# Fitting a minibinder to a cyanobacterial nuclease

The surface this binder covers includes a stretch rich in arginine and lysine, a loop bearing tryptophan and proline, and helices that display tyrosine, glutamine and cysteine. It belongs to a putative pre-16S rRNA nuclease from Cyanophyceae.

Target sequence: MVAMVVGLGLDIGRKRIGVAISDPTGLLATGLPTLTWPTAPQALAQIVQVRHPQVLVVGLPAYPDGRPSAQTRYTQKQGGYLGRCLHLPVVYVDEVLTSWSAAQTLDRRRYRSEADYRAAVDQQAAILIVQQWLDSHSFHSGDNYGSKFPTKF

The starting binder, 63 residues in three helices: DELKEDYEWYEKLLELFENDPEAFQEKYFGGFSPEIREFMIENFLDMTEDFIKEYEEEKKKKQ

The predicted pose of the binder on its target:
Amino acid sequence: MVAMVVGLGLDIGRKRIGVAISDPTGLLATGLPTLTWPTAPQALAQIVQVRHPQVLVVGLPAYPDGRPSAQTRYTQKQGGYLGRCLHLPVVYVDEVLTSWSAAQTLDRRRYRSEADYRAAVDQQAAILIVQQWLDSHSFHSGDNYGSKFPTKF
Amino acid sequence: DELKEDYEWYEKLLELFENDPEAFQEKYFGGFSPEIREFMIENFLDMTEDFIKEYEEEKKKKQ
């Protein structure tokens, strides 16, 4: 089995960060517990030390027409900040569809609190972000089990 | 409602930072070098200020 590039996916919000990680086979994204500022960088550093991801995969919101919004600029700022803190390159994935899709698949009534629900939505969004990144980088299936490298370091 | 919870969270964090900045840094940024901690403090303060301003603007719209 050839180990693929492991991506640590982030859905960066103002209080919470949804987190997911790809497996070494490059096939699946798995949700990790949603993190909270300001401890999120410490918790992410621990994940990096244990799981050894090679890239941060950050969901990037934009207007439907692709123009950047204030949230787009915030996400780019915090993605760059976290990449610097963790010494990892950052790649961005279009988040608008993934965030909307996450909200559609989860039922608020199944959660004891609004906070638990929102954490679950954030985690699901991060899973979709990583899965989208994996799908865009796993089109090669030949005898070369080569590396999937981030396009930006 | 969510915005209010986030605002109260950041107000609480800012109070902790102002009361004892070194304890705050050790608790929340303790695994990072002094150079990175300075960067993290700057980011924390910027985030907090921007969010408080956004909350105050949204509160005025709903009143």

Every structure here is computed, and every verdict on binding is inferred from those models, with nothing measured. Each mutant is built on the incumbent, the best design so far, and compared with it.

## N43H

Problem: Binder N43, in helix 3, hydrogen-bonds to target Q78 and rests against Y81. Would N43H strengthen the grip?

Solution: Yes, predicted binding strengthens, and this mutant becomes the incumbent. Histidine keeps both contacts and also reaches target K77. Its ring probably offers more packing surface while preserving the hydrogen bond.

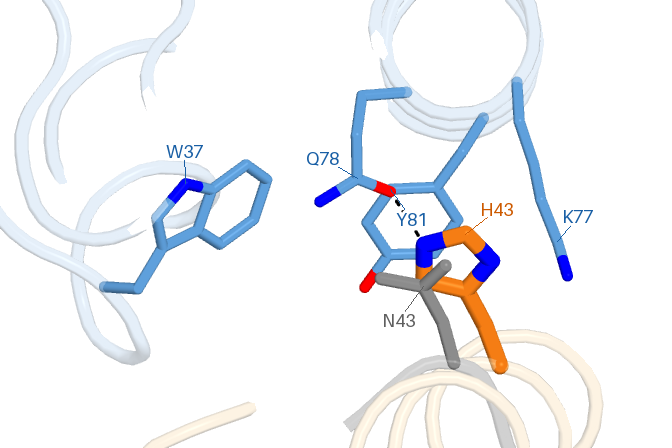
N43H beside target K77, Q78 and Y81, with the old side chain gray, the new one orange and target residues blue. Here and below, any dashes link polar atoms that lie close in one sampled model; a bond that most other predictions lack is treated as absent in the text.

## K27P and F32H

Problem: The backbone of binder K27, in helix 2, bonds to target Q42, while loop residue F32 covers target P41, Q42, A45 and C85. After K27P and F32H, does the binder hold on more or less avidly?

Solution: Far less avidly, the prediction suggests, and no reliable complex emerges. Proline may distort the helix, or histidine may be too polar for this patch.

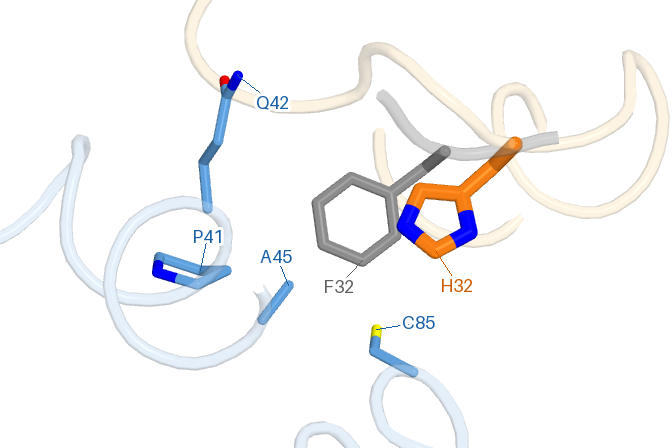
F32H near target P41, Q42, A45 and C85.

## E26D, F32Y and F39Y

Problem: Binder E26 in helix 2 grazes target Q42, F32 covers the patch around target P41, and F39 in helix 3 meets target Y81, R84 and C85. Can you tell whether E26D, F32Y and F39Y weaken or strengthen the grip?

Solution: Neither; the modelled grip is essentially unchanged, and the incumbent stays. D26 has no lasting contact. Y32 hydrogen-bonds to the target's Q42 backbone and Y39 to its R84, but both leave C85. New polar bonds may merely offset lost packing.

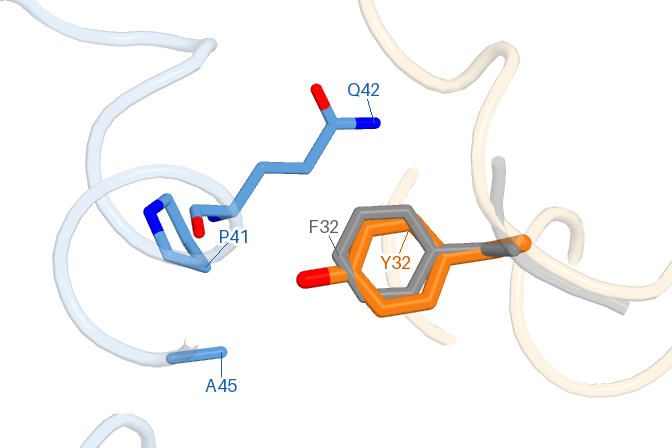
F32Y near target P41, Q42 and A45, with the old binder overlaid on the new pose.

## E2Y, E26R and Y28T

Problem: Binder E2 in helix 1 pairs with target R118. In helix 2, E26 skims target Q42 and Y28 lies against target P38 and T39. Are E2Y, E26R and Y28T gain-of-affinity substitutions?

Solution: No, together they reduce predicted affinity. Y2 and R26 find no stable partner, while T28 still touches target P38 and T39. The smaller side chain or the missing E2 salt bridge could be responsible.

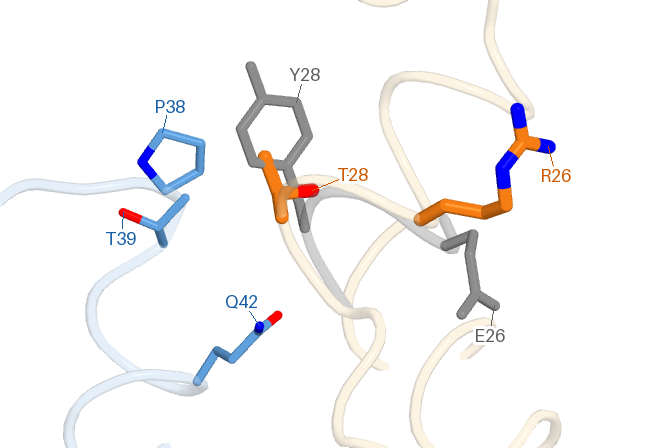
Y28T and E26R near target P38, T39 and Q42.

## M40V and D46Q

Problem: In binder helix 3, M40 nestles among target P41, Y81 and C85, and D46 forms a salt bridge with target K77. Would M40V and D46Q tighten or loosen the grip?

Solution: Loosen it greatly, in a prediction that leaves the binder's placement uncertain. Short, branched valine may underfill the site, and glutamine gives up a complementary charge.

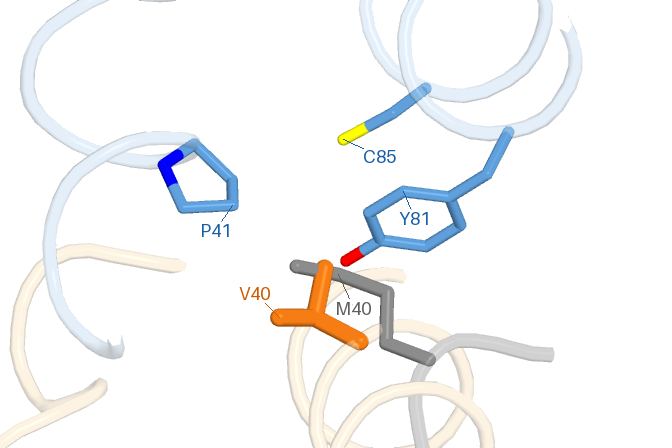
M40V near target P41, Y81 and C85.

## W9Y and Y10N

Problem: In binder helix 1, W9 leans on target P38 and Y10 brushes target R14. Would W9Y and Y10N strengthen the binder's hold?

Solution: Yes, computed binding strengthens, and both substitutions join H43 in the incumbent. Y9 lies against target K15 and W37 and hydrogen-bonds to the W37 backbone, while N10 bonds to the target's R14 backbone. Salt bridges also form from binder E2 and E5 to target R16 and R118, respectively. Smaller side chains may seat the helix better, though neither substitution earns the credit alone.

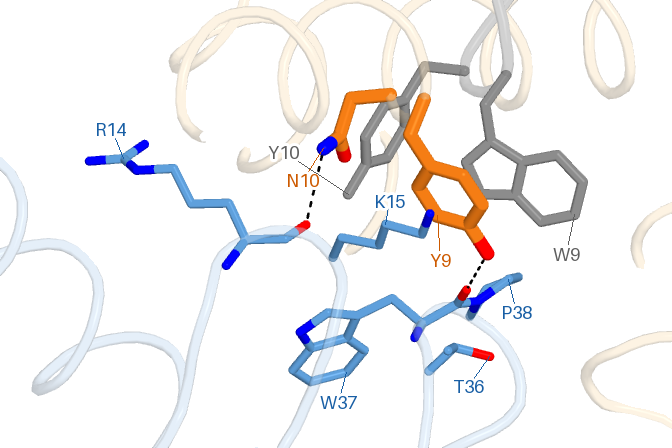
W9Y and Y10N near target R14, K15, W37 and P38.

## Y28K, D50Y and E54N

Problem: Binder Y28 covers target P38 and T39. In helix 3, D50 just reaches target K77 and E54 pairs with target R14. After Y28K, D50Y and E54N, is binding more or less avid?

Solution: Much less avid, by prediction, with no dependable docking. The mutant loses a ring over the proline and two acids facing basic residues, any of which could matter.

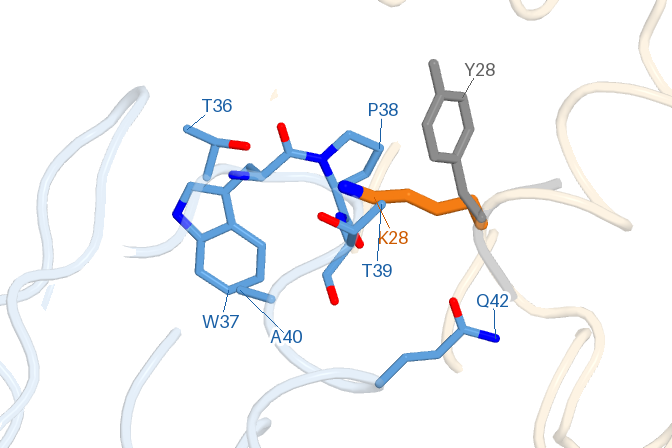
Y28K, overlaid on the earlier pose, near target P38, T39 and Q42.

## Y9H, E18K and I36Q

Problem: Binder Y9 engages target K15 and W37, whereas E18 in helix 1 and I36 in helix 3 have no persistent target contact. Would you say Y9H, E18K and I36Q weaken or strengthen the grip?

Solution: Neither; the predicted grip is about the same, so the incumbent stands. H9 keeps the contact with target K15 and the bond to the W37 backbone, suggesting that another ring with a hydrogen-bond donor can serve here.

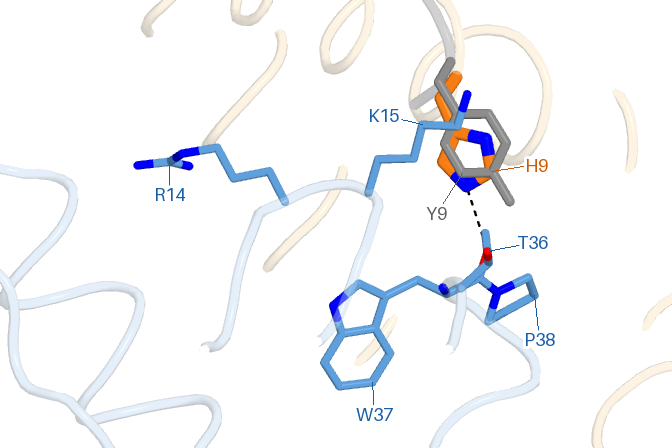
Y9H near target K15 and W37.

## F29R and F32M

Problem: Binder F29 in helix 2 sits against target P38, and F32 against target P41 and Q42. Do F29R and F32M bring a gain of affinity?

Solution: No, predicted affinity falls sharply, and the model settles on no clear arrangement. Aromatic rings stack well on prolines, so removing both plausibly undermines this region.

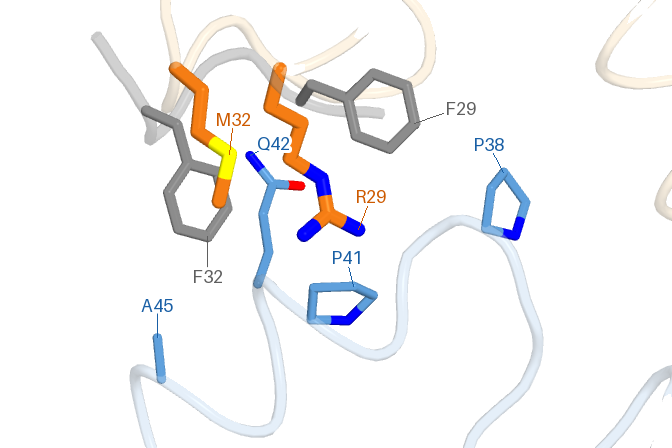
F32M and F29R, overlaid on the earlier pose, near target P38, P41 and Q42.

## E5K, D6A and K27L

Problem: In binder helix 1, E5 pairs with target K15 and R118, and D6 touches target R14. Binder K27 grazes target Q42. Would E5K, D6A and K27L tighten or loosen the grip?

Solution: Loosen it markedly, the model predicts. K5 and A6 disengage, and binder E2 loses target R16, although the L27 backbone bonds to target Q42. Stripping two acids from beside a basic surface may contribute, but the effects cannot be separated.

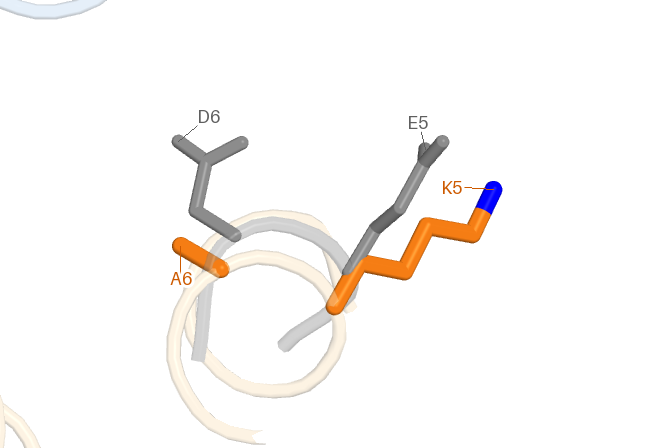
E5K and D6A, with the old binder overlaid on the new pose.

## M47R

Problem: Binder M47, in helix 3, lies among target Y74, K77 and Q78. Would M47R strengthen the grip?

Solution: No, the computed grip is far weaker, with no trustworthy bound structure. This lone substitution probably fails by putting a positive charge beside target K77, where a nonpolar chain fits.

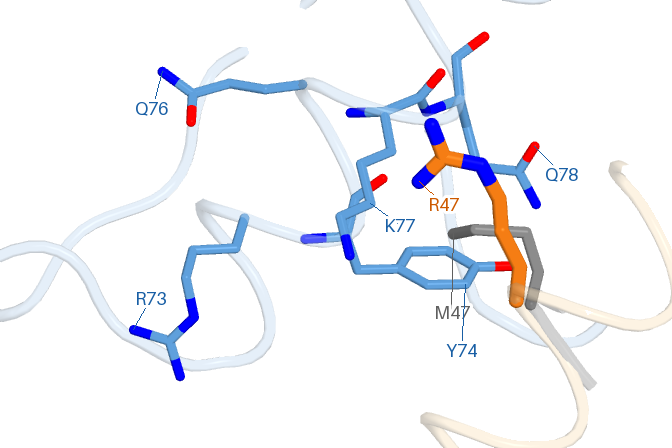
M47R, overlaid on the earlier pose, near target Y74, K77 and Q78.

## M40K and M47F

Problem: Binder M40 contacts target P41, Y81 and C85, and M47 contacts target Y74, K77 and Q78. After M40K and M47F, does the binder attach more or less avidly?

Solution: Far less avidly in the model, which cannot place it with assurance. Lysine may bury a charge, or rigid phenylalanine may fit poorly where methionine can bend.

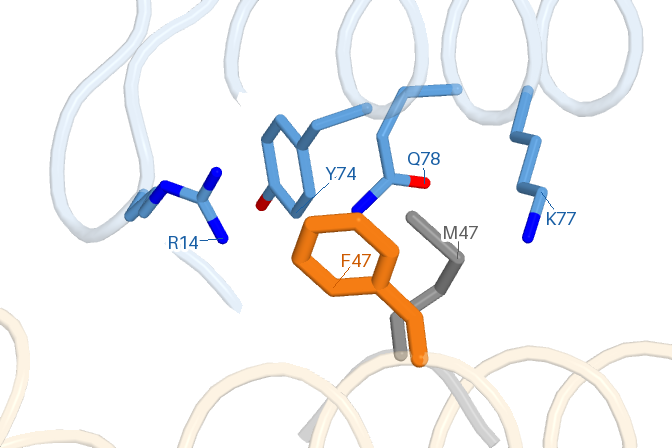
M47F, overlaid on the earlier pose, near target R14, Y74, K77 and Q78.

## H43N and E54L

Problem: Binder H43 engages target Q78 and Y81, and E54 forms a salt bridge with target R14. Can you judge whether H43N and E54L weaken or strengthen the grip?

Solution: They weaken the predicted grip severely. N43 still bonds to target Q78 and touches Y81, but L54 finds no partner. Undoing the earlier histidine gain and losing the salt bridge probably both contribute.

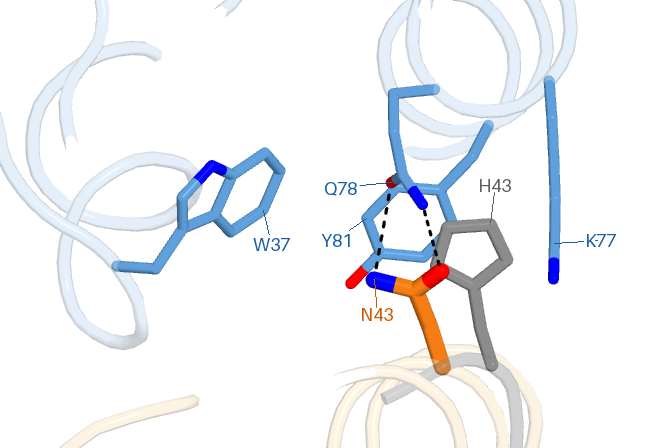
H43N near target K77, Q78 and Y81.

## E5R

Problem: Binder E5 pairs with target K15 and R118. Is E5R a gain-of-affinity substitution?

Solution: No, predicted affinity is roughly unchanged, and the incumbent remains. R5 makes no lasting contact, but the backbones of binder K27 and G30 gain bonds to target Q42, perhaps compensating. The E5 salt bridges look dispensable, so charge reversal here is unlikely to explain the E5K mutant's decline by itself.

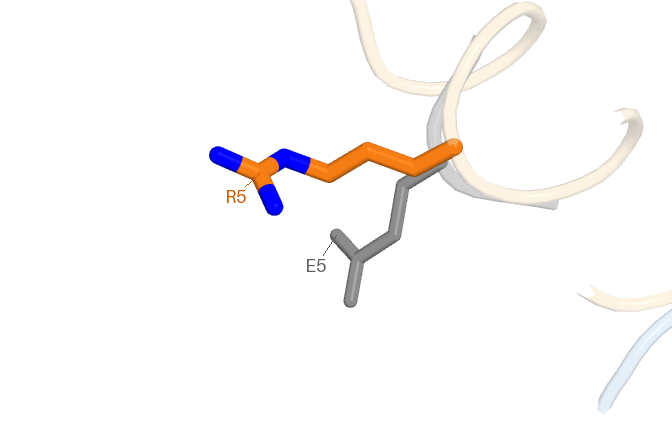
E5R, with the old binder overlaid on the new pose.

## E2N, H43D and E54L

Problem: Binder E2 pairs with target R16, touches R118 and lies near the like-charged D122. Binder H43 meets target Q78 and Y81, and E54 pairs with target R14. Would E2N, H43D and E54L tighten or loosen the grip?

Solution: Loosen it drastically, by prediction, leaving no credible binding mode. Losing the histidine ring together with salt bridges at both ends of the chain is a plausible cause.

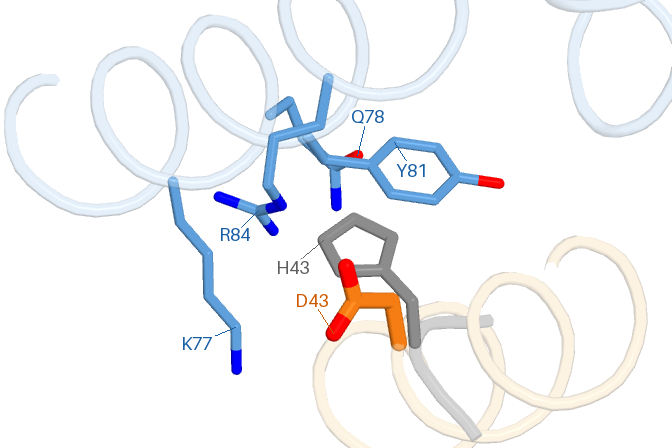
H43D near target K77, Q78, Y81 and R84.

## N10E and F32L

Problem: Binder N10 bonds to the target's R14 backbone, and F32 rests on target P41 and Q42. Would N10E and F32L strengthen binding?

Solution: No, expected binding is much weaker, and the complex is poorly defined. Glutamate may not reproduce asparagine's hydrogen bond, and leucine lacks a flat face for the proline.

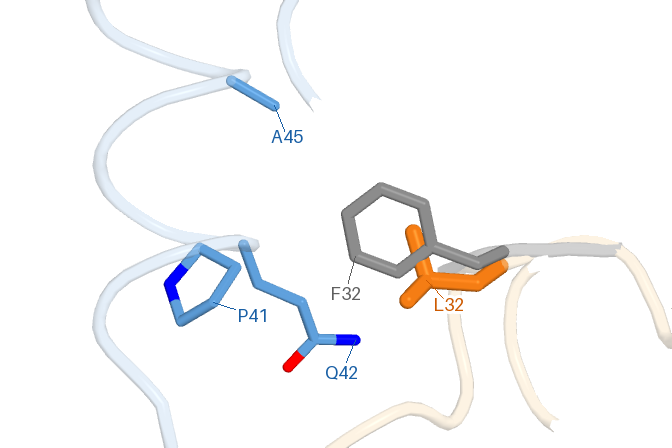
F32L, overlaid on the earlier pose, near target P41, Q42 and A45.

## L13N, M40H and F51V

Problem: Binder L13 in helix 1 touches target P38, M40 meets target P41, Y81 and C85, and F51 in helix 3 leans on target R14. After L13N, M40H and F51V, is binding more or less avid?

Solution: More avid, the prediction suggests, and this mutant becomes the incumbent. H40 stays against target Y81 and C85 and adds a hydrogen bond to Y81. V51 touches target R14 and Y74, N13 only skims target W37 and P38, and binder F24 replaces F29 against P38. Histidine may combine packing and bonding in a way valine and lysine cannot, but its contribution is not isolated.

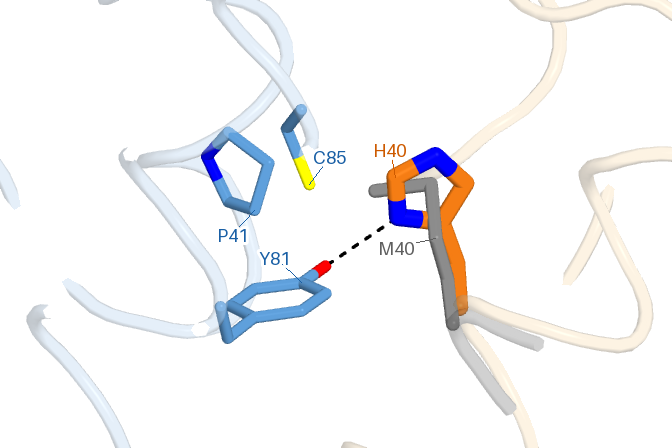
M40H near target P41, Y81 and C85.

## The resulting design

The best design overall carries W9Y, Y10N, L13N, M40H, N43H and F51V: DELKEDYEYNEKNLELFENDPEAFQEKYFGGFSPEIREFHIEHFLDMTEDVIKEYEEEKKKKQ

It is predicted to bind far better than the starting binder, with a confidently modelled interface.

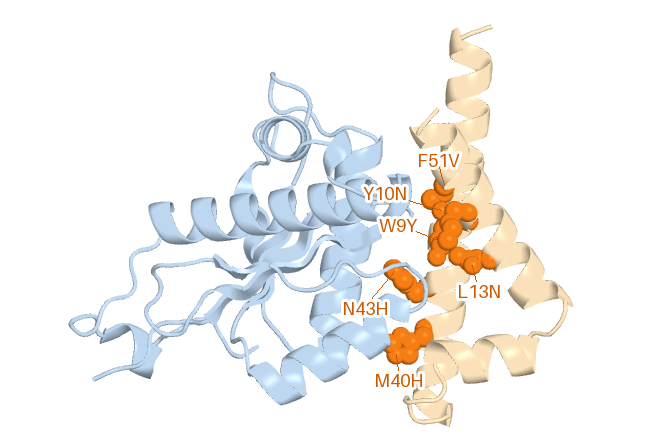
The final complex, with the target pale blue, the binder pale orange and side chains that differ from the start as orange spheres.

## What this target wants

The clearest evidence concerns binder helix 3, which runs along target Y74, K77, Q78 and Y81. Single substitutions show that the predictions favor histidine over asparagine at 43 and methionine over arginine at 47. This suggests a hydrogen-bonding ring at the first site and a flexible, nonpolar chain at the second.

The other preferences come from combined substitutions and are less certain. The predictions favor histidine at binder position 40, phenylalanine or tyrosine at 32 near target Q42, and tyrosine at 28 over target P38. They also favor side chains that bond to the target's backbone, with tyrosine or histidine at 9 and asparagine at 10, and a glutamate at 54 to pair with target R14. Not every salt bridge counts equally, since binder position 5 tolerates arginine.

On these predictions, the changes to avoid in the binder are arginine at 47, lysine or valine at 40, removal of the six-membered rings at 28 and 32, and loss of the acid at 54.